Scientist: The target is a DUF4826 domain-containing protein from Sphingomonadaceae.

Target sequence: MACFYSAPLAWNPTGVDTDRRWCAKQREQVIAYLSEEGFRAPAVGDWPAWHVTPVVSVWAVESIEHPGAVGWWAVSGDFPTDYIICSGDRNPRQALRDIGDRWGQAAARWLDEKPAEGFQLRNAAHEHELAPLLATRAQLFLDFAADDRNWEQ

Starting minibinder: MKKRRSKFFKKMLKKIKKLLDEYIKSILEKAKGGEFSPEFEPVLKMYFKELKFLGDKEVVDVEEALNKVREEVKKAKQ

Co-folded model of the target and the binder:
Amino acid sequence: MACFYSAPLAWNPTGVDTDRRWCAKQREQVIAYLSEEGFRAPAVGDWPAWHVTPVVSVWAVESIEHPGAVGWWAVSGDFPTDYIICSGDRNPRQALRDIGDRWGQAAARWLDEKPAEGFQLRNAAHEHELAPLLATRAQLFLDFAADDRNWEQ
Amino acid sequence: MKKRRSKFFKKMLKKIKKLLDEYIKSILEKAKGGEFSPEFEPVLKMYFKELKFLGDKEVVDVEEALNKVREEVKKAKQ
């Protein structure tokens, strides 16, 4: 049974170790997911470009055609792993917004029992039960992207 | 509307309650240390909405639940 919450996140209350262990686990999930999507030996960054432990992480994936450049942004956390192409100057903030928009549209279609275009979940048989959870994840991404304070250094 | 409480929903409810409790403790500890975490409200809003959807009787109003945590954060900052 593979769903959002089929396996609990390994959250350790020791702050620094918890953050590093969670991020390392997310990186492994991104690599495994991209390999299943057809990437051969995906080059994923050593550390997330942006993250909120233990909920969201955003990862740079190196371009095949342009080594050293970001070709895709991948997301991993308390939700299904996903990715988006890095078109033009798409940065992690824009990636969250655009993935959030895509997930929101998919969730709305599942609630109306329509197939989602351009988006696939591994366990499609549970789409109508998972749609509200995907919708809250989509809104989370949009809220993160909308707040400048999350992106100020 | 016919609501059937599955093992899936019960497991999700228990899991989300545990994560939320631990996350609130982390937020309050950071607030006591003078750290600000602007991301906490969207995360809390998400979890409270999910608890309400999954049938948690204590989360009837998401905004009220959020306000309780906001007040605790203010107290933690002094």

All structures and effects of sequence changes here are computed predictions, not measurements.

What does F8→R + L19→S + Y23→F + E39→A do to the binder?

Colleague: This design is expected to be a much stronger binder and becomes the working design. On binder helix 1, R8 keeps phenylalanine's contact with target L130 and adds a hydrogen bond to H126, while position 19 still only grazes target D78. Without its hydroxyl, residue 23 moves from target P54 to the hydrophobic V52 and V55. On helix 2, A39 keeps target F144 but leaves V52. The binder also shifts, and no single swap can take the credit.

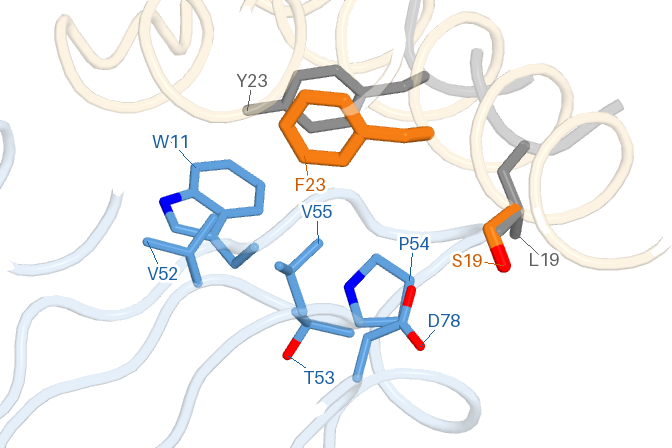
Y23→F and L19→S near target V52, P54, V55 and D78, with old side chains gray, new ones orange and target residues blue. Dashes in these pictures mark polar contacts in a single prediction; the text goes by what most predictions agree on, which may be fewer bonds.

Scientist: What about S19→N?

Colleague: Predicted binding is about the same, so serine stays. Asparagine reaches far enough to hydrogen-bond to target D78, which serine only brushed, but an extra bond need not help when both partners could bond to water instead.

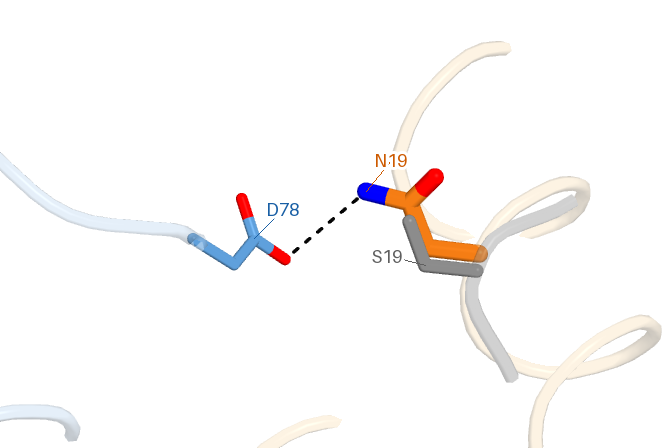
S19→N beside target D78.

Scientist: And R8→F + E35→R + Y47→N + E50→Q?

Colleague: A much weaker binder is expected. It has no reliable predicted placement, so the new contacts are unknown. Previously, binder R8 hydrogen-bonded to target H126, Y47 to target D78, and E50 to target T136, with a salt bridge to R137. Disturbing these bonds may matter more than changing loop residue 35, which hardly met the target.

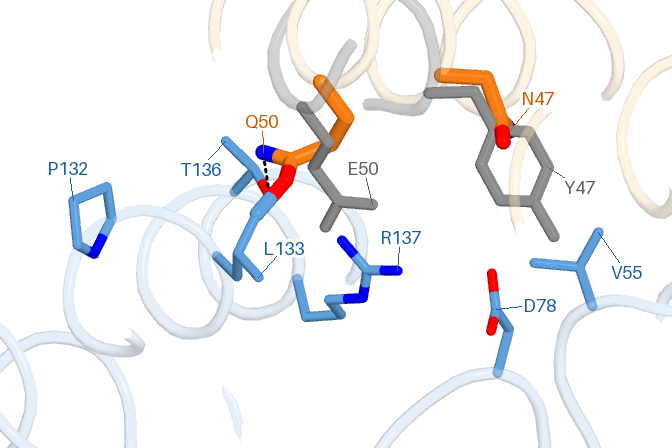
E50→Q and Y47→N near target D78, T136 and R137.

Scientist: How does K30→N + E35→D + M46→F + F53→L fare?

Colleague: It is also expected to be a much weaker binder. Positions 30 and 35 remain marginal. On helix 2, residue 46 still lies against target T136, R137 and L140, and residue 53 against P132. However, binder Y47 loses its bond to target D78, and E50 leaves target L133. A rigid ring replacing flexible methionine might displace its neighbors, though that swap isn't isolated.

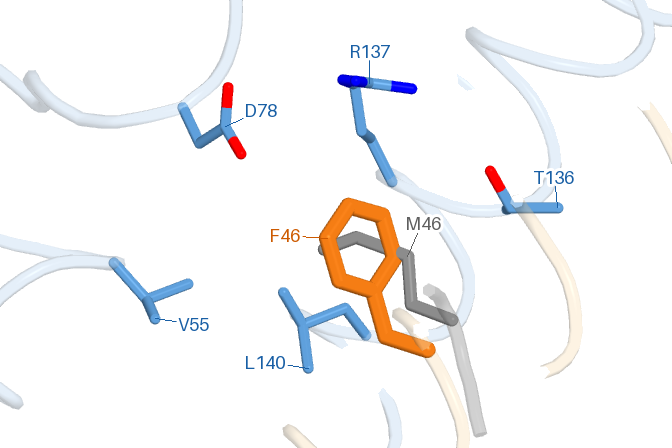
M46→F beside target T136, R137 and L140.

Scientist: What happens with K30→R + E35→A + P38→I + E50→P?

Colleague: The prediction is a much weaker binder. Binder R30 gains contacts with target W11 and N12, A35 makes none, and I38 keeps target R149. Proline at 50 retains packing but loses the bond to target T136 and the salt bridge to R137. Since proline also disrupts helices, it is a plausible culprit.

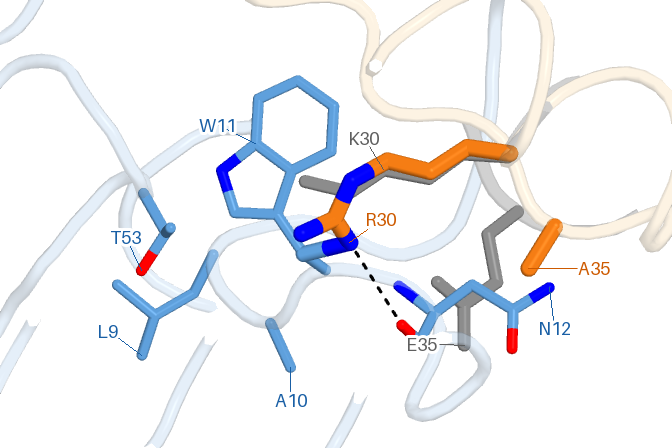
K30→R and E35→A near target W11, N12 and T53.

Scientist: And F23→K alone?

Colleague: That is expected to be a far weaker binder. Lysine abandons target V52 and V55 for a salt bridge with D78, bringing its positive charge near the target's positive R137. The binder shifts, and helix 1 loses contacts with target H126 and L133. The salt bridge apparently cannot replace the ring's hydrophobic packing.

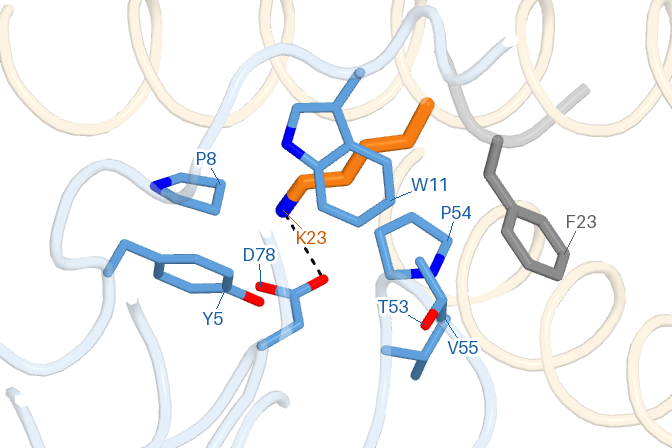
F23→K near target P54, V55 and D78.

Scientist: What about F9→M + A39→S + P42→L?

Colleague: It is expected to bind about equally well, so the working design stands. Position 9 loses target E129, while 39 keeps F144 and 42 keeps D143 and F144. Elsewhere, new helix 1 contacts with target L133, P54 and T53 may offset binder R8 losing target H126.

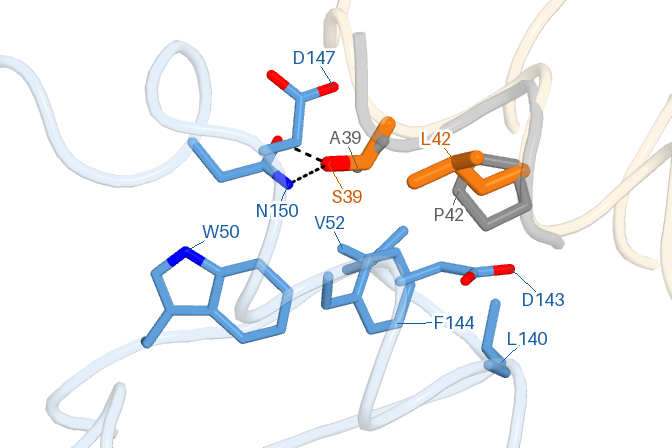
P42→L and A39→S near target D143 and F144.

Scientist: How does M12→E do?

Colleague: It is expected to be a stronger binder and becomes the working design. On helix 1, glutamate rests against target L130 and L133 as methionine did, presumably through its carbon stem. Binder F9 gains target L130, and A39 gains target V52. Better seating may contribute, but the contacts don't explain why a charge is favored.

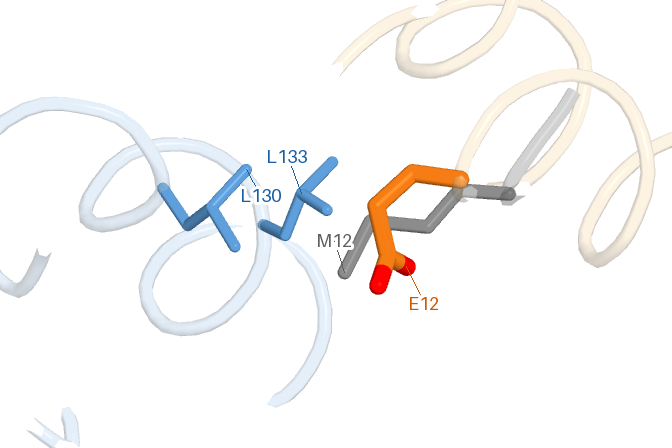
M12→E beside target L130 and L133.

Scientist: And S6→T + F9→M + P42→Q?

Colleague: A weaker binder is expected, so these are dropped. Binder Q42 adds hydrogen bonds to target N150 and the D143 backbone. But the binder shifts: T6 reaches target W110, and residue 9 leaves target L130 for P80, W103 and L134. Binder E12 loses both target leucines, which may outweigh the gains.

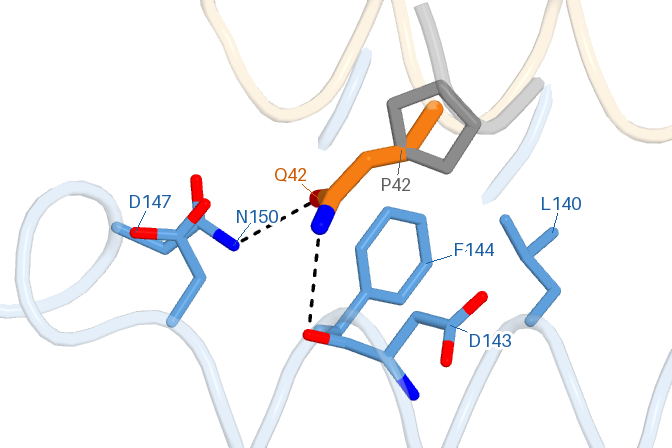
P42→Q near target D143, F144 and N150.

Scientist: What comes of E29→L + P38→D + L54→I?

Colleague: This design is expected to be a much weaker binder. At the start of helix 2, D38 turns packing against target R149 into a salt bridge, while binder L29 and I54 make no lasting contact. The binder moves, and its A39 and P42 both lose target F144, possibly costing more than the charge pair returns.

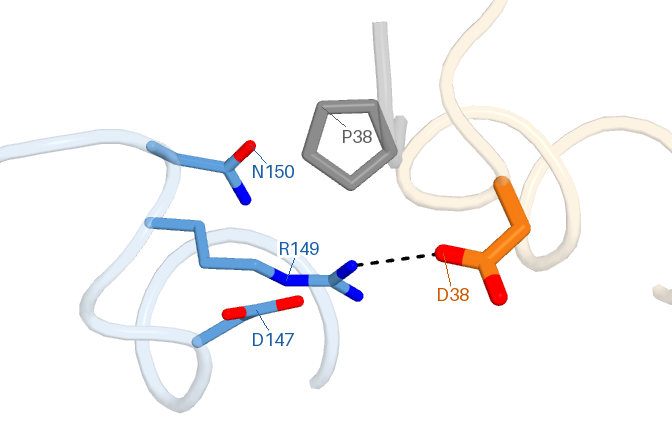
P38→D near target D147, R149 and N150.

Scientist: What about E50→L by itself?

Colleague: That one swap is expected to give a much weaker binder. Glutamate lay against target L133 and T136, hydrogen-bonding to T136 and pairing with R137. Leucine can make neither polar interaction and meets target P132 instead, as the binder shifts and loses other contacts. This suggests E50 anchors helix 2.

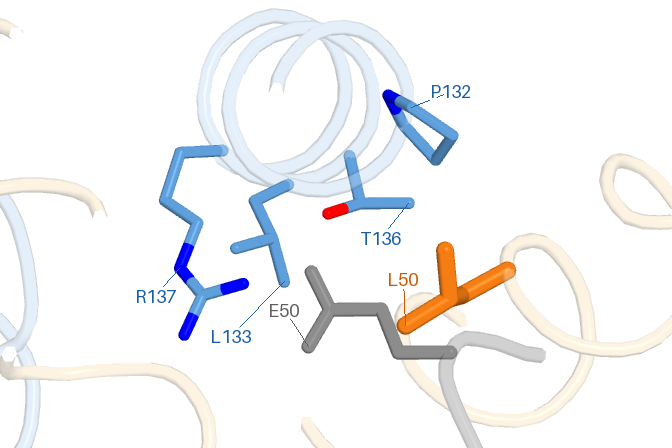
E50→L near target P132, L133, T136 and R137.

Scientist: And S37→K + P42→Q + F53→I?

Colleague: A stronger binder is expected, and this becomes the working design. Binder Q42 keeps target D143 and F144, gives up L140, and hydrogen-bonds to D147, N150 and the D143 backbone, which proline's side chain cannot do. Loop residue 37 stays out of contact, and residue 53 largely withdraws from target P132 and L133. Glutamine's bonds are a tempting explanation, but it also appeared in a design predicted to be weaker, so context seems to matter.

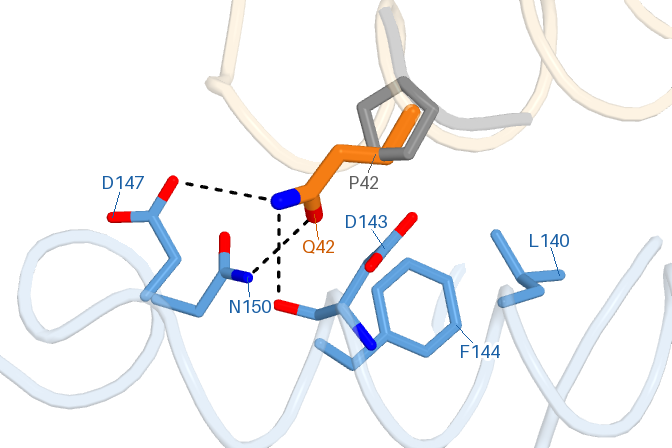
P42→Q among target D143, F144, D147 and N150.

Scientist: How does E12→T + I16→F + Y47→H + E50→Q compare?

Colleague: It is expected to be a weaker binder. Positions 12 and 16 lose their hold on the target's L130 and L133 patch, and binder H47 lacks tyrosine's bond to target D78. Binder Q50 hydrogen-bonds to target R137 but, being neutral, forms no salt bridge. Any of these losses could contribute.

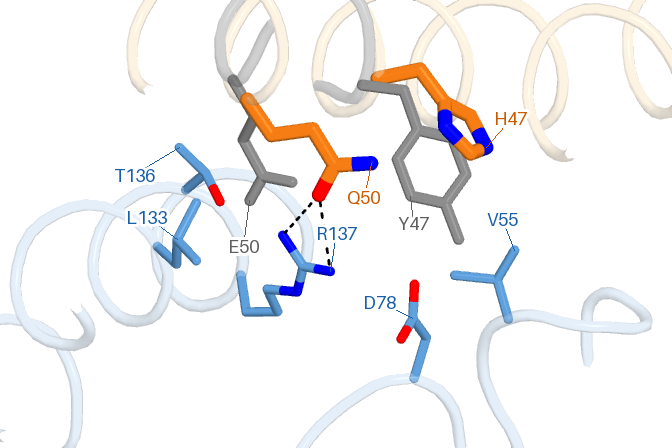
E50→Q and Y47→H near target D78, T136 and R137.

Scientist: What about R4→N + I16→F + A39→Q?

Colleague: The expectation is a far weaker binder. Position 4 stays off the interface, while residue 16 leaves target L133 for D78, F79 and P80. Residue 39 keeps target F144 but trades W50 and a backbone bond to N150 for V52. The binder shifts and its R8 and E12 lose target L130, perhaps because the larger side chains don't fit the earlier arrangement.

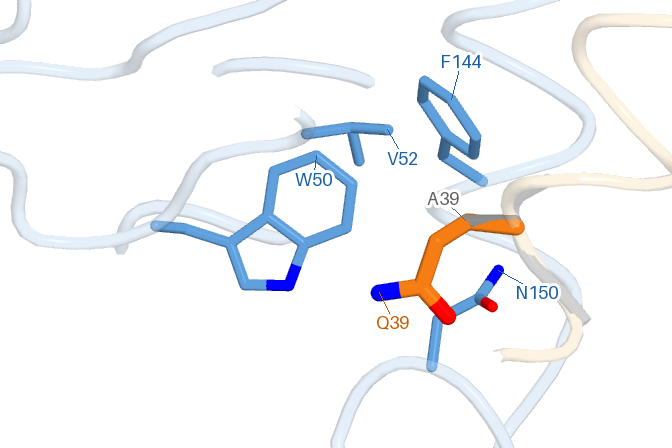
A39→Q near target W50, V52, F144 and N150.

Scientist: And F9→M + S26→K + K77→M?

Colleague: Predicted binding hardly changes, so none is kept. Binder M9 retains target L130 and adds E129, and K26 settles against target P54, which serine only skimmed. Position 77, on helix 3, remains out of contact.

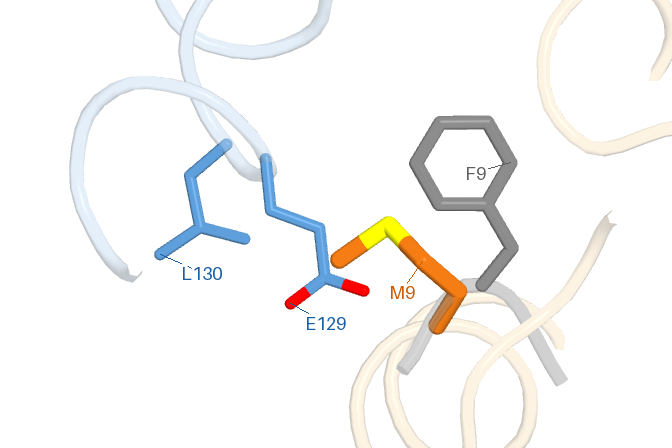
F9→M beside target E129 and L130.

Scientist: How about F9→M + K30→R + E72→L?

Colleague: It is expected to be neither a stronger nor a weaker binder, and the working design stays. Binder M9 again meets target E129 and L130, position 30 remains peripheral, and 72 on helix 3 makes no contact. Methionine seems an adequate substitute for phenylalanine here.

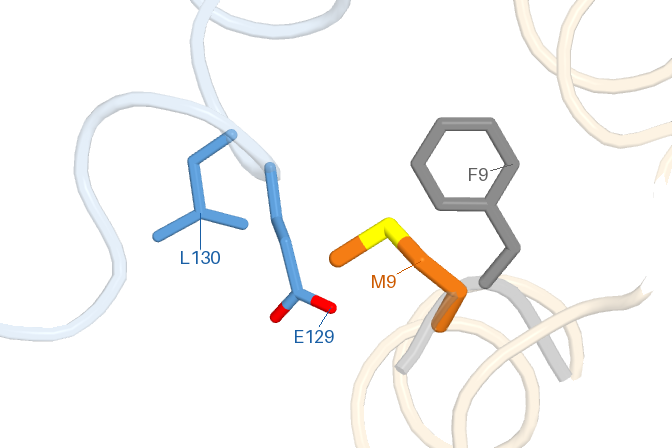
F9→M next to target E129 and L130.

Scientist: Which design is best overall?

Colleague: The one carrying F8→R + M12→E + L19→S + Y23→F + S37→K + E39→A + P42→Q + F53→I. It is expected to be a much stronger binder than the start, with a confidently predicted interface.

Final sequence: MKKRRSKRFKKELKKIKKSLDEFIKSILEKAKGGEFKPAFEQVLKMYFKELKILGDKEVVDVEEALNKVREEVKKAKQ

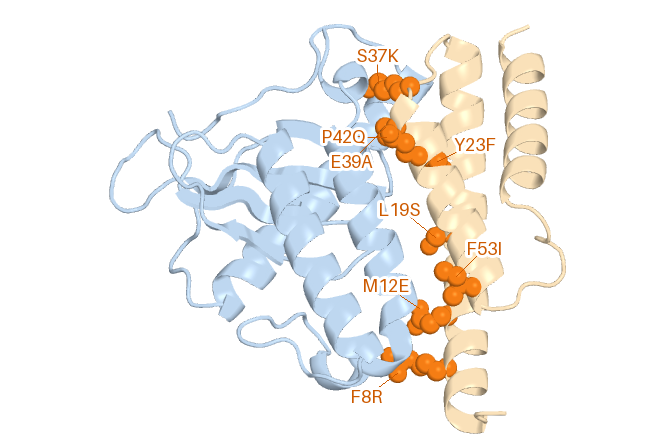
The final complex, with the target pale blue, the binder pale orange and side chains that differ from the start as orange spheres.

Scientist: So what does this target want from a binder?

Colleague: The predictions favor two helices combining hydrophobic packing with polar anchors. On helix 1, that means phenylalanine at 23 against target V52, P54 and V55, with binder R8, F9, E12 and I16 covering target L130 and L133. On helix 2, they favor glutamate at 50 for target T136 and R137, a small residue at 39 beside target F144 and, in this setting, glutamine at 42 for target D147 and N150. The binder's nonpolar V43 and M46 cover target L140, while its S19 and Y47 hydrogen-bond to target D78.

The clearest things to avoid are lysine at 23 and losing glutamate at 50. Bulkier residues at 16, 39 and 46 are suspect, though only from combined swaps. New contacts, even salt bridges, tend not to improve predicted binding when the binder shifts away from its existing packing.